Substitutions in a minibinder against an NAD(P)-dependent oxidoreductase

A phenylalanine projects from a helix of the target, ringed by hydrophobic side chains from the binder. The target is an NAD(P)-dependent oxidoreductase from the Terrabacteria group, possibly a single domain of it, and the binder has 82 residues.

Target sequence: MSFAAQQQEVPGVQARMDPVPDCGEKSYRGSGKLTGKRAIITGGDSGIGRAVAIAFAREGADVLISYLNEDDDAAIANFSASLAQLLGDKGIRVNSVAPGPIWTPLIPSTMPPQSVESFGDNVPLGRAGQPAELAPIYVLLASDDASYISGARVAVTGGRPIL

Starting binder: DERRAEVRAVIVAFRERFGRDDRPSYVLVFSFGGESLIIIADNFTADQFVRLFEAVIEFFADDDFDDDDVEEFIEEVRELAR

Computed backbone of the complex, before any changes:
Amino acid sequence: MSFAAQQQEVPGVQARMDPVPDCGEKSYRGSGKLTGKRAIITGGDSGIGRAVAIAFAREGADVLISYLNEDDDAAIANFSASLAQLLGDKGIRVNSVAPGPIWTPLIPSTMPPQSVESFGDNVPLGRAGQPAELAPIYVLLASDDASYISGARVAVTGGRPIL
Amino acid sequence: DERRAEVRAVIVAFRERFGRDDRPSYVLVFSFGGESLIIIADNFTADQFVRLFEAVIEFFADDDFDDDDVEEFIEEVRELAR
């Protein structure tokens, strides 16, 4: 049992969760990896998007967050590979990140309390990830350190096999 | 309609904050379907990046897209990068 049973109305509030999700508000330390970059991050007000926005800002990026949320049921994993193939000659890199079970406000607002208690228990690491644990891969992919990375789909899942 | 108002507000804020004559590196982190698409556009103007953002938003606004839609999206982005 990783969490207490709990429930909230959609879209959920981080401050009312037990425990409060870790978006890296205190722990993320930047080293200038994104200095001079400018970013738009959708969903940047909570969950993974919030953790990414914090990390990007601390790495020196100038960040604009958007509260847009897309409800699309389909994951378009092959889309990044196609875009990378066809846009690379224009200096555009395209990658994607596929998260596993991440402790976000959507969990207590969209799942039954019993499901919340066991959230993340079935991945090989035996626990849910925190939003702060996603941010580093986003930073890498956005940075010049990833200048040769395009068309990748990166699973950050706690060891759950890739789809 | 609310979604389009939100997109317009983001674009206005973006142009106020970044509307310059420079060509830095732009990053779009776009969340959909539980995943994130991360697009890095080097040497874009702010206007080129806004058009990229709009194209992504319009592409994912369609509930049912096919290979033709992907091809149209790619051609639009290639035109932006001229």

That phenylalanine is target F79, and the binder's second and third helices gather around it. The binder's first strand pairs with target R38 to T42, its second with R93 to V97, and its first helix lies across target L64 to L68. All structures and shifts in binding here are computed, and none has been checked by measurement. Each step changes the reference, meaning the best design so far, and is compared with it.

Step 1 is F30W+F49L. On the first strand, binder F30 rests against target T42 and E70, while F49 in the second helix touches target I40. Predicted affinity is much lower. W30 keeps the same partners, but L49 has no lasting contact, and binder V29 loses a hydrogen bond to target T42. Crowding by the indole and the shorter reach of leucine are both plausible causes.

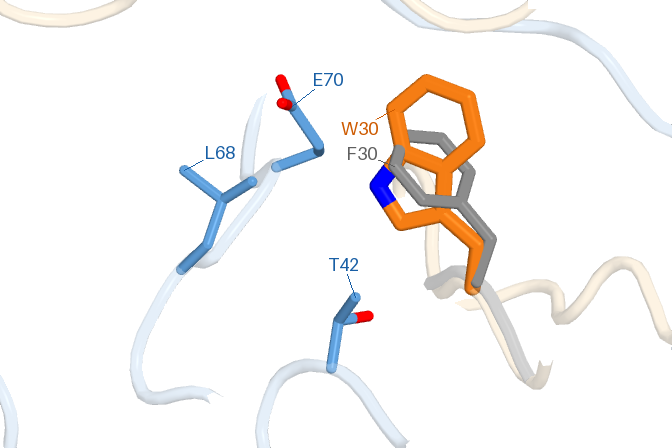
F30W beside target T42, L68 and E70, with the old side chain in gray, the new one in orange and target residues in blue. These views use one predicted model apiece and draw its polar contacts as dashes; only those that persist from model to model count as bonds in the text.

Step 2 makes F14N+I39L. Binder F14, in the first helix, covers target I40 and L64, and I39 on the second strand meets target V94. The pair scores far below the reference in predicted binding. L39 holds V94 and adds target I92, whereas N14 loses touch with the target. Stripping a hydrophobic patch of its cover is the likelier cause, though neither substitution is isolated.

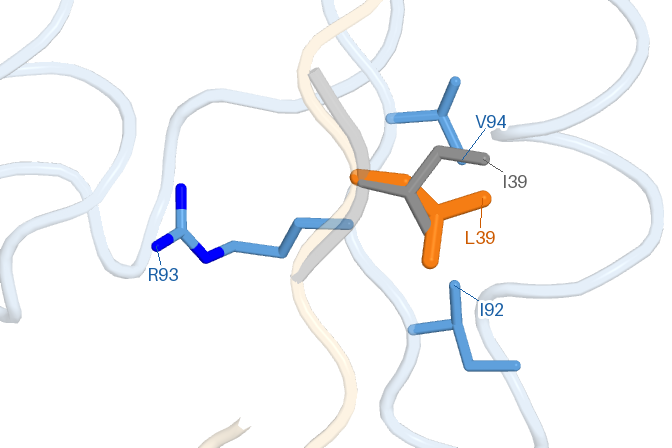
I39L next to target I92, R93 and V94.

Step 3 tries I74R in the third helix, where the isoleucine lies against target L83 and L86. Predicted binding is essentially unchanged, and the starting design remains the reference. R74 keeps L86, perhaps through the aliphatic part of its side chain, but leaves L83. Binder R78 also loses its salt bridge to target D89, at no evident cost.

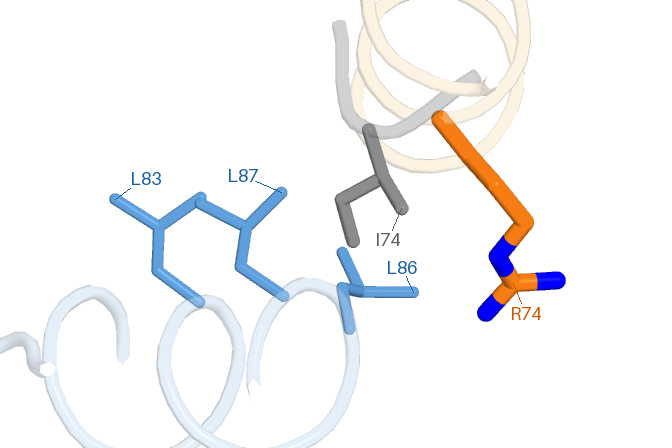
I74R with target L83, L86 and L87.

Step 4, F53G, removes a second-helix ring that contacts target I40. The variant comes out far behind in the prediction. G53 makes no stable contact, and binder V7 slips off target L68. Glycine probably leaves a cavity and loosens the helix as well.

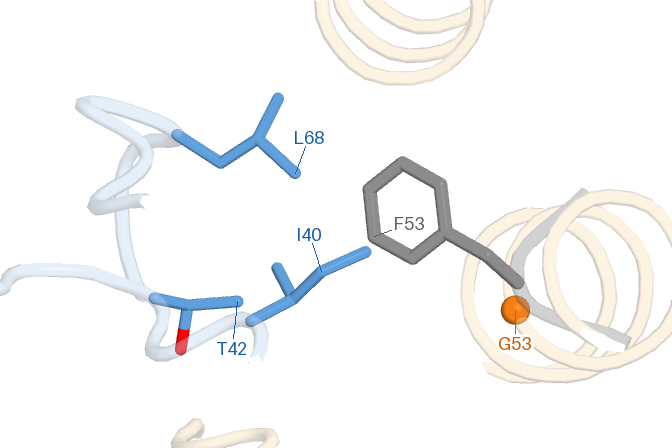
F53G near target I40, T42 and L68.

Step 5 adds a hydroxyl with F32Y, at a first-strand position touching target I76. The prediction puts it about level with the reference. Y32 trades I76 for target E70, D72 and A74. This polar loop may accommodate the hydroxyl well enough to offset the lost hydrophobic contact.

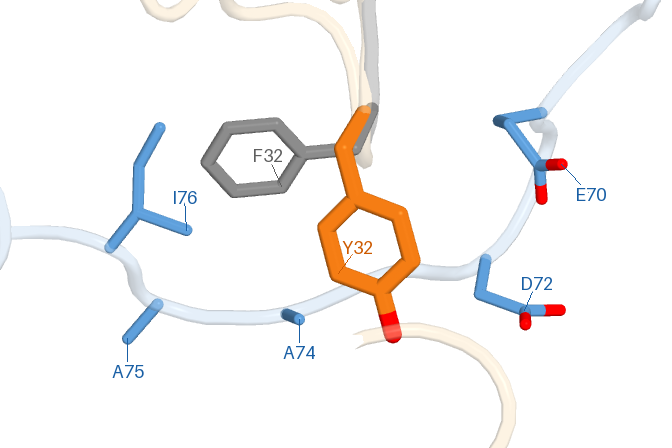
F32Y among target E70, D72, A74, A75 and I76.

Step 6 is F30L, shrinking the side chain that meets target T42 and E70. Predicted affinity hardly moves. L30 reaches both residues, so an aromatic ring seems unnecessary here. Whether tryptophan is too large stays open, since step 1 also changed binder F49.

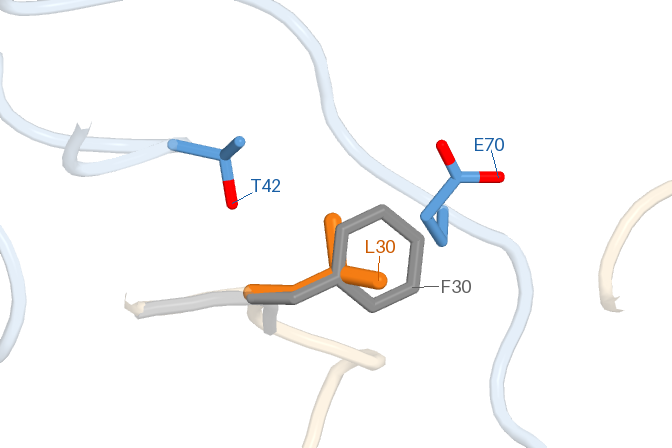
F30L against target T42 and E70.

Step 7 combines R17V+F53W. From the first helix, binder R17 forms a salt bridge with target D62 and a hydrogen bond to the V63 backbone, while F53 touches target I40. Predicted binding is reduced. V17 supplies neither polar interaction, and W53 keeps I40 and extends to target S66. The missing salt bridge could account for this, but so could the extra bulk.

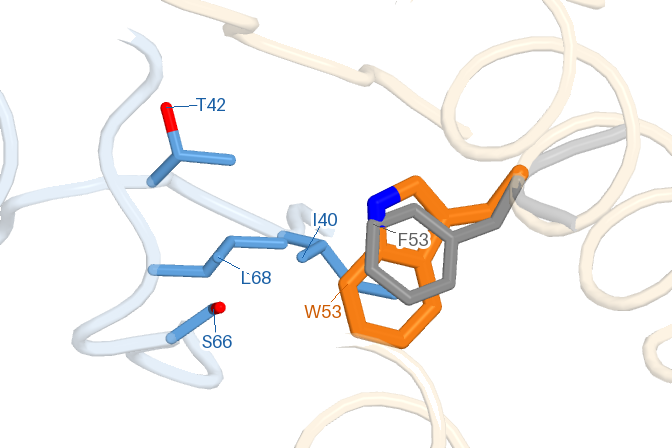
F53W with target I40, T42, S66 and L68.

Step 8 tests F14Y on the ring covering target I40 and L64. Predicted affinity is lower. Y14 retains both partners, so its contacts offer no explanation. A hydroxyl may be costly to bury in this nonpolar spot, which would also fit the result with asparagine in step 2.

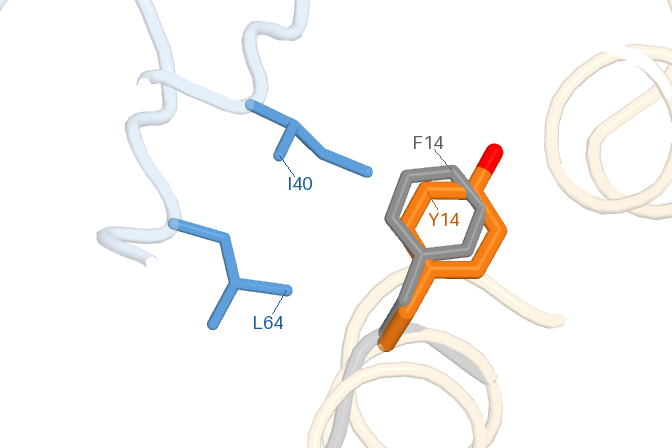
F14Y over target I40 and L64.

Step 9 is S25E, in the loop before the first strand. The serine hydrogen-bonds to target K37 and pairs through its backbone with target R38. The variant comes out ahead in the prediction and becomes the reference. E25 keeps the backbone pairing and forms a salt bridge with K37, an attraction that apparently outweighs the nearby negative charge of target D144. Binder D42 gains a backbone bond to target G91, but that also appeared in steps 5 and 8 without a benefit.

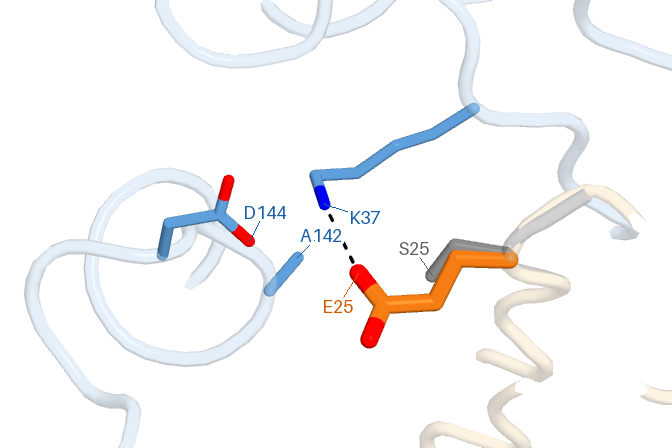
S25E beside target K37, A142 and D144.

Step 10 makes A41R+F60G. Binder A41 on the second strand only grazes target G91, and F60 in the second helix sits against target F79. Predicted affinity is far lower. R41 gains a hydrogen bond to the target K90 backbone and contact with I92, while G60 loses F79 and merely brushes target E70. Losing the ring is the more obvious suspect, although the arginine may contribute.

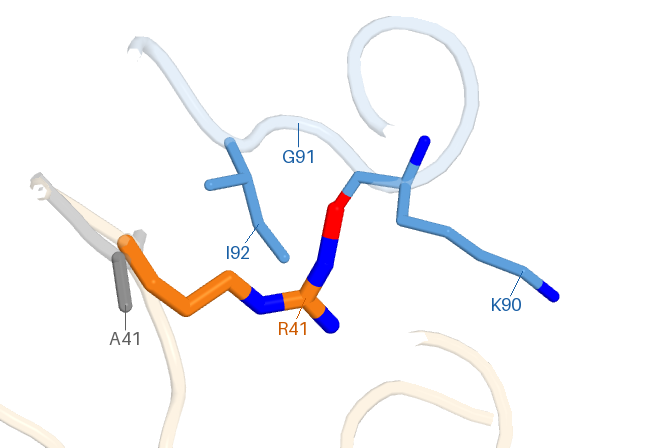
A41R near target K90, G91 and I92.

Step 11 applies I74R to the reference carrying E25, in which the isoleucine still touches target L83 and L86. It scores below that reference in predicted binding. R74 hydrogen-bonds to target S82 and keeps L86, but again leaves L83. Since step 3 tolerated the same loss, any penalty seems to depend on context.

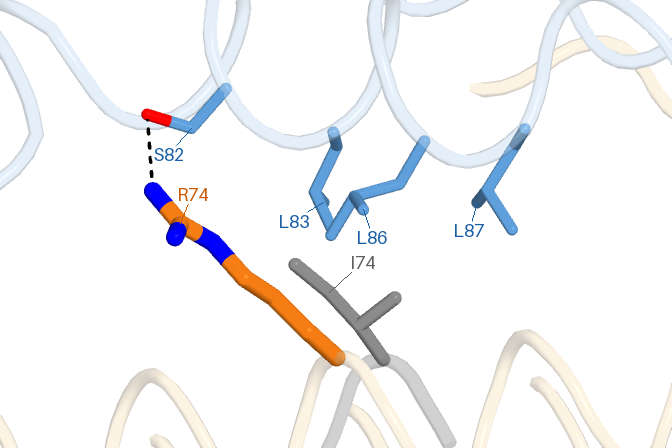
I74R with target S82, L83, L86 and L87.

Step 12 pairs V10I+L37M. Binder V10 in the first helix touches target I40 and S66, and L37 on the second strand meets target F79, S80 and V94. Predicted binding is reduced. I10 exchanges I40 for target L68, M37 adds target I76, and binder E6 and S31 lose hydrogen bonds to the target backbone. Either longer side chain might nudge a snug interface out of alignment.

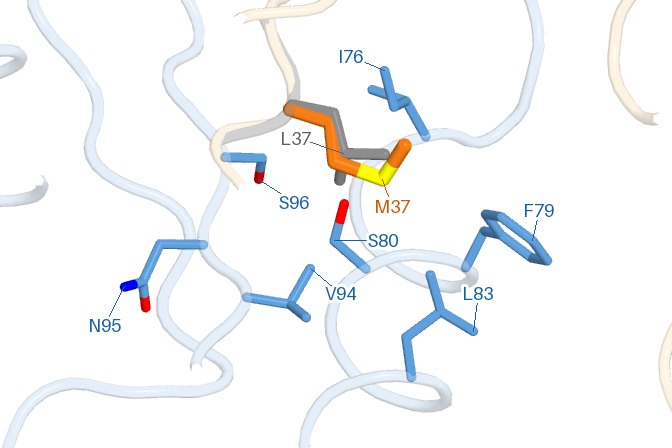
L37M among target I76, F79, S80, L83 and V94.

Step 13, F60K, replaces the ring beside target F79 with a charged side chain. This design falls behind in the prediction. K60 leaves F79 and only skims target E70, D72, D73 and I76, forming no salt bridge despite the acids. As with glycine in step 10, binder E6 and V29 lose hydrogen bonds to the target, suggesting that the ring helps seat the wider interface.

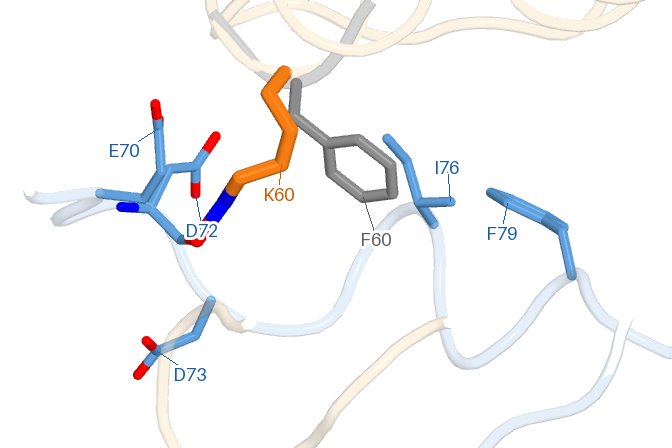
F60K near target E70, D72, D73, I76 and F79.

Step 14 is Y26Q+R82M. Binder Y26 on the first strand lies along target R38 and hydrogen-bonds to it, while the terminal R82 has only glancing contact with target K90. The predicted affinity is lower. Both new residues keep those interactions, leaving the cause unclear. Glutamine may be a poorer platform for an arginine than an aromatic ring is.

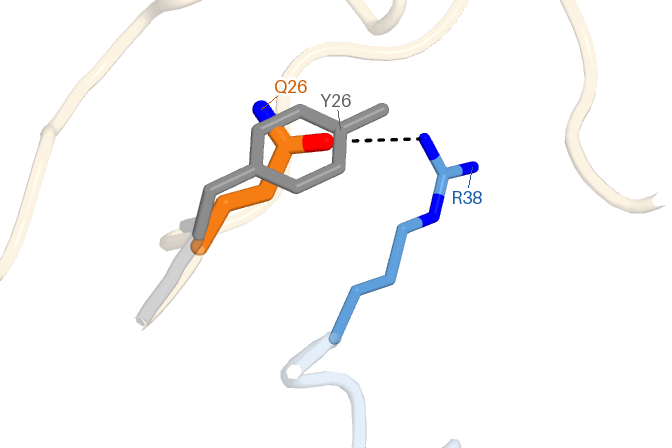
Y26Q alongside target R38.

Step 15 shortens a second-strand acid with E35D. The glutamate touches target I76 and A98 and forms a salt bridge with target R153. Predicted binding is about the same, so the reference stays. D35 preserves all of these contacts, suggesting that the exact length matters little while the charge can reach its partner.

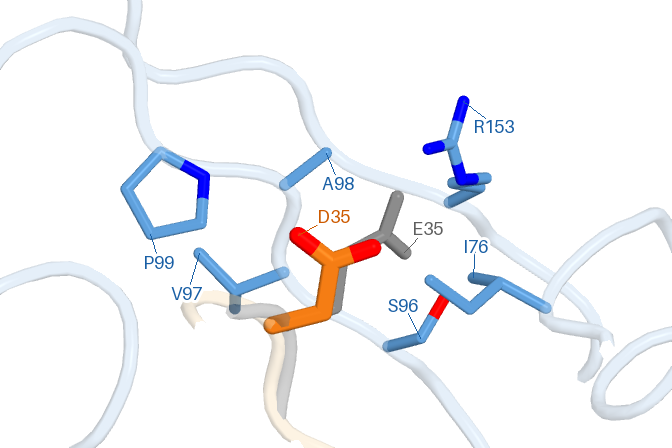
E35D with target I76, A98 and R153.

Step 16 trims the second helix with I57A+F59L. Binder I57 contacts target L68, and F59 contacts target F79. Predicted affinity is higher, and both substitutions enter the reference. A57 only brushes target L68 and E70, while L59 stays on F79. Binder F30 now reaches L68, F60 reaches E70 and F65 reaches target I76. Smaller side chains may let their neighbors settle closer, though neither substitution can be credited alone.

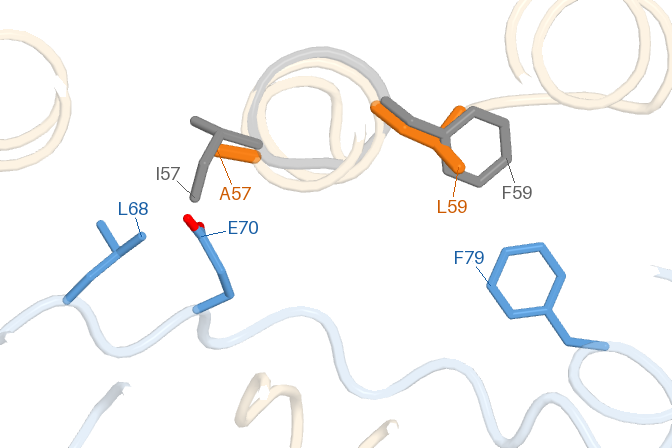
I57A+F59L with target L68, E70 and F79.

Step 17 introduces I74R into this new reference, again replacing the isoleucine against target L83 and L86. Predicted binding is reduced. R74 keeps only L86, and binder R78 loses its bonds to target L86 and D89. Those same losses were neutral in step 3, so they do not fully explain the result. Isoleucine appears the more dependable partner for these leucines.

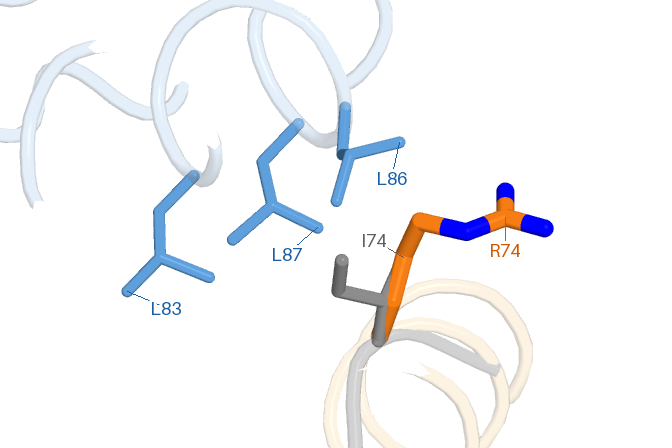
I74R facing target L83, L86 and L87.

Step 18 makes D42P+V70Q. Binder D42, in the loop after the second strand, shares a backbone hydrogen bond with target G91, and V70 in the third helix touches target F79. The prediction shows no clear difference, and neither substitution is kept. P42, lacking an amide hydrogen, gives up the bond but nestles against target G91 and I92, which may compensate. Q70 still reaches F79.

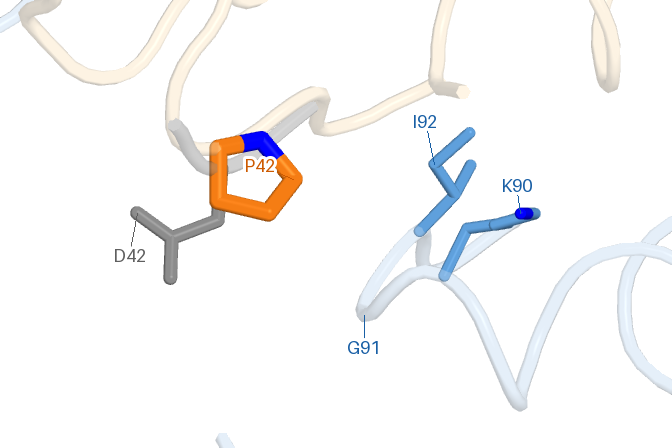
D42P beside target K90, G91 and I92.

The best design overall is that of step 16, carrying S25E+I57A+F59L. It scores above the starting binder in predicted binding, and its interface is modelled with confidence.

Final binder: DERRAEVRAVIVAFRERFGRDDRPEYVLVFSFGGESLIIIADNFTADQFVRLFEAVAELFADDDFDDDDVEEFIEEVRELAR

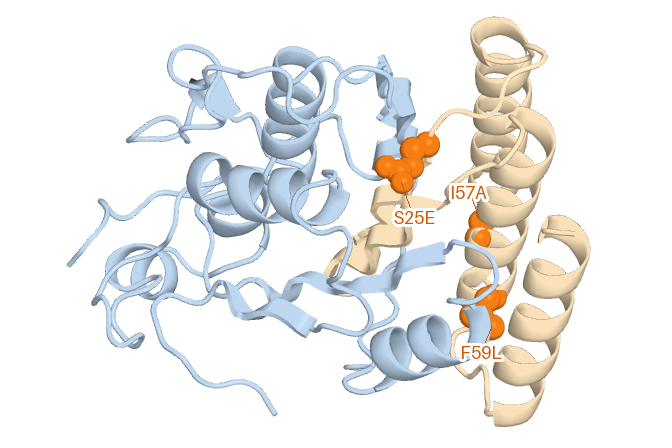
The final complex, with the target in pale blue, the binder in pale orange and the side chains that differ from the start as orange spheres.

For this target, the predictions favor a binder that pairs strands with target R38 to T42 and R93 to V97 and covers the neighboring hydrophobic surface. Phenylalanine is favored at binder positions 14 and 53, over target I40, and at 60, beside target F79. F49 and L37 are also worth keeping, although they were changed only in pairs. Around this core, the models favor glutamate at binder 25 for target K37, either acid at 35 for target R153 and, less certainly, R17 for target D62 and Y26 for target R38.

More bulk is not always preferred: alanine at binder 57 with leucine at 59 improves predicted binding, and leucine suffices at 30. The predictions argue against glycine at 53, glycine or lysine at 60, polar groups at 14, and arginine at 74, where isoleucine meets target L83 and L86.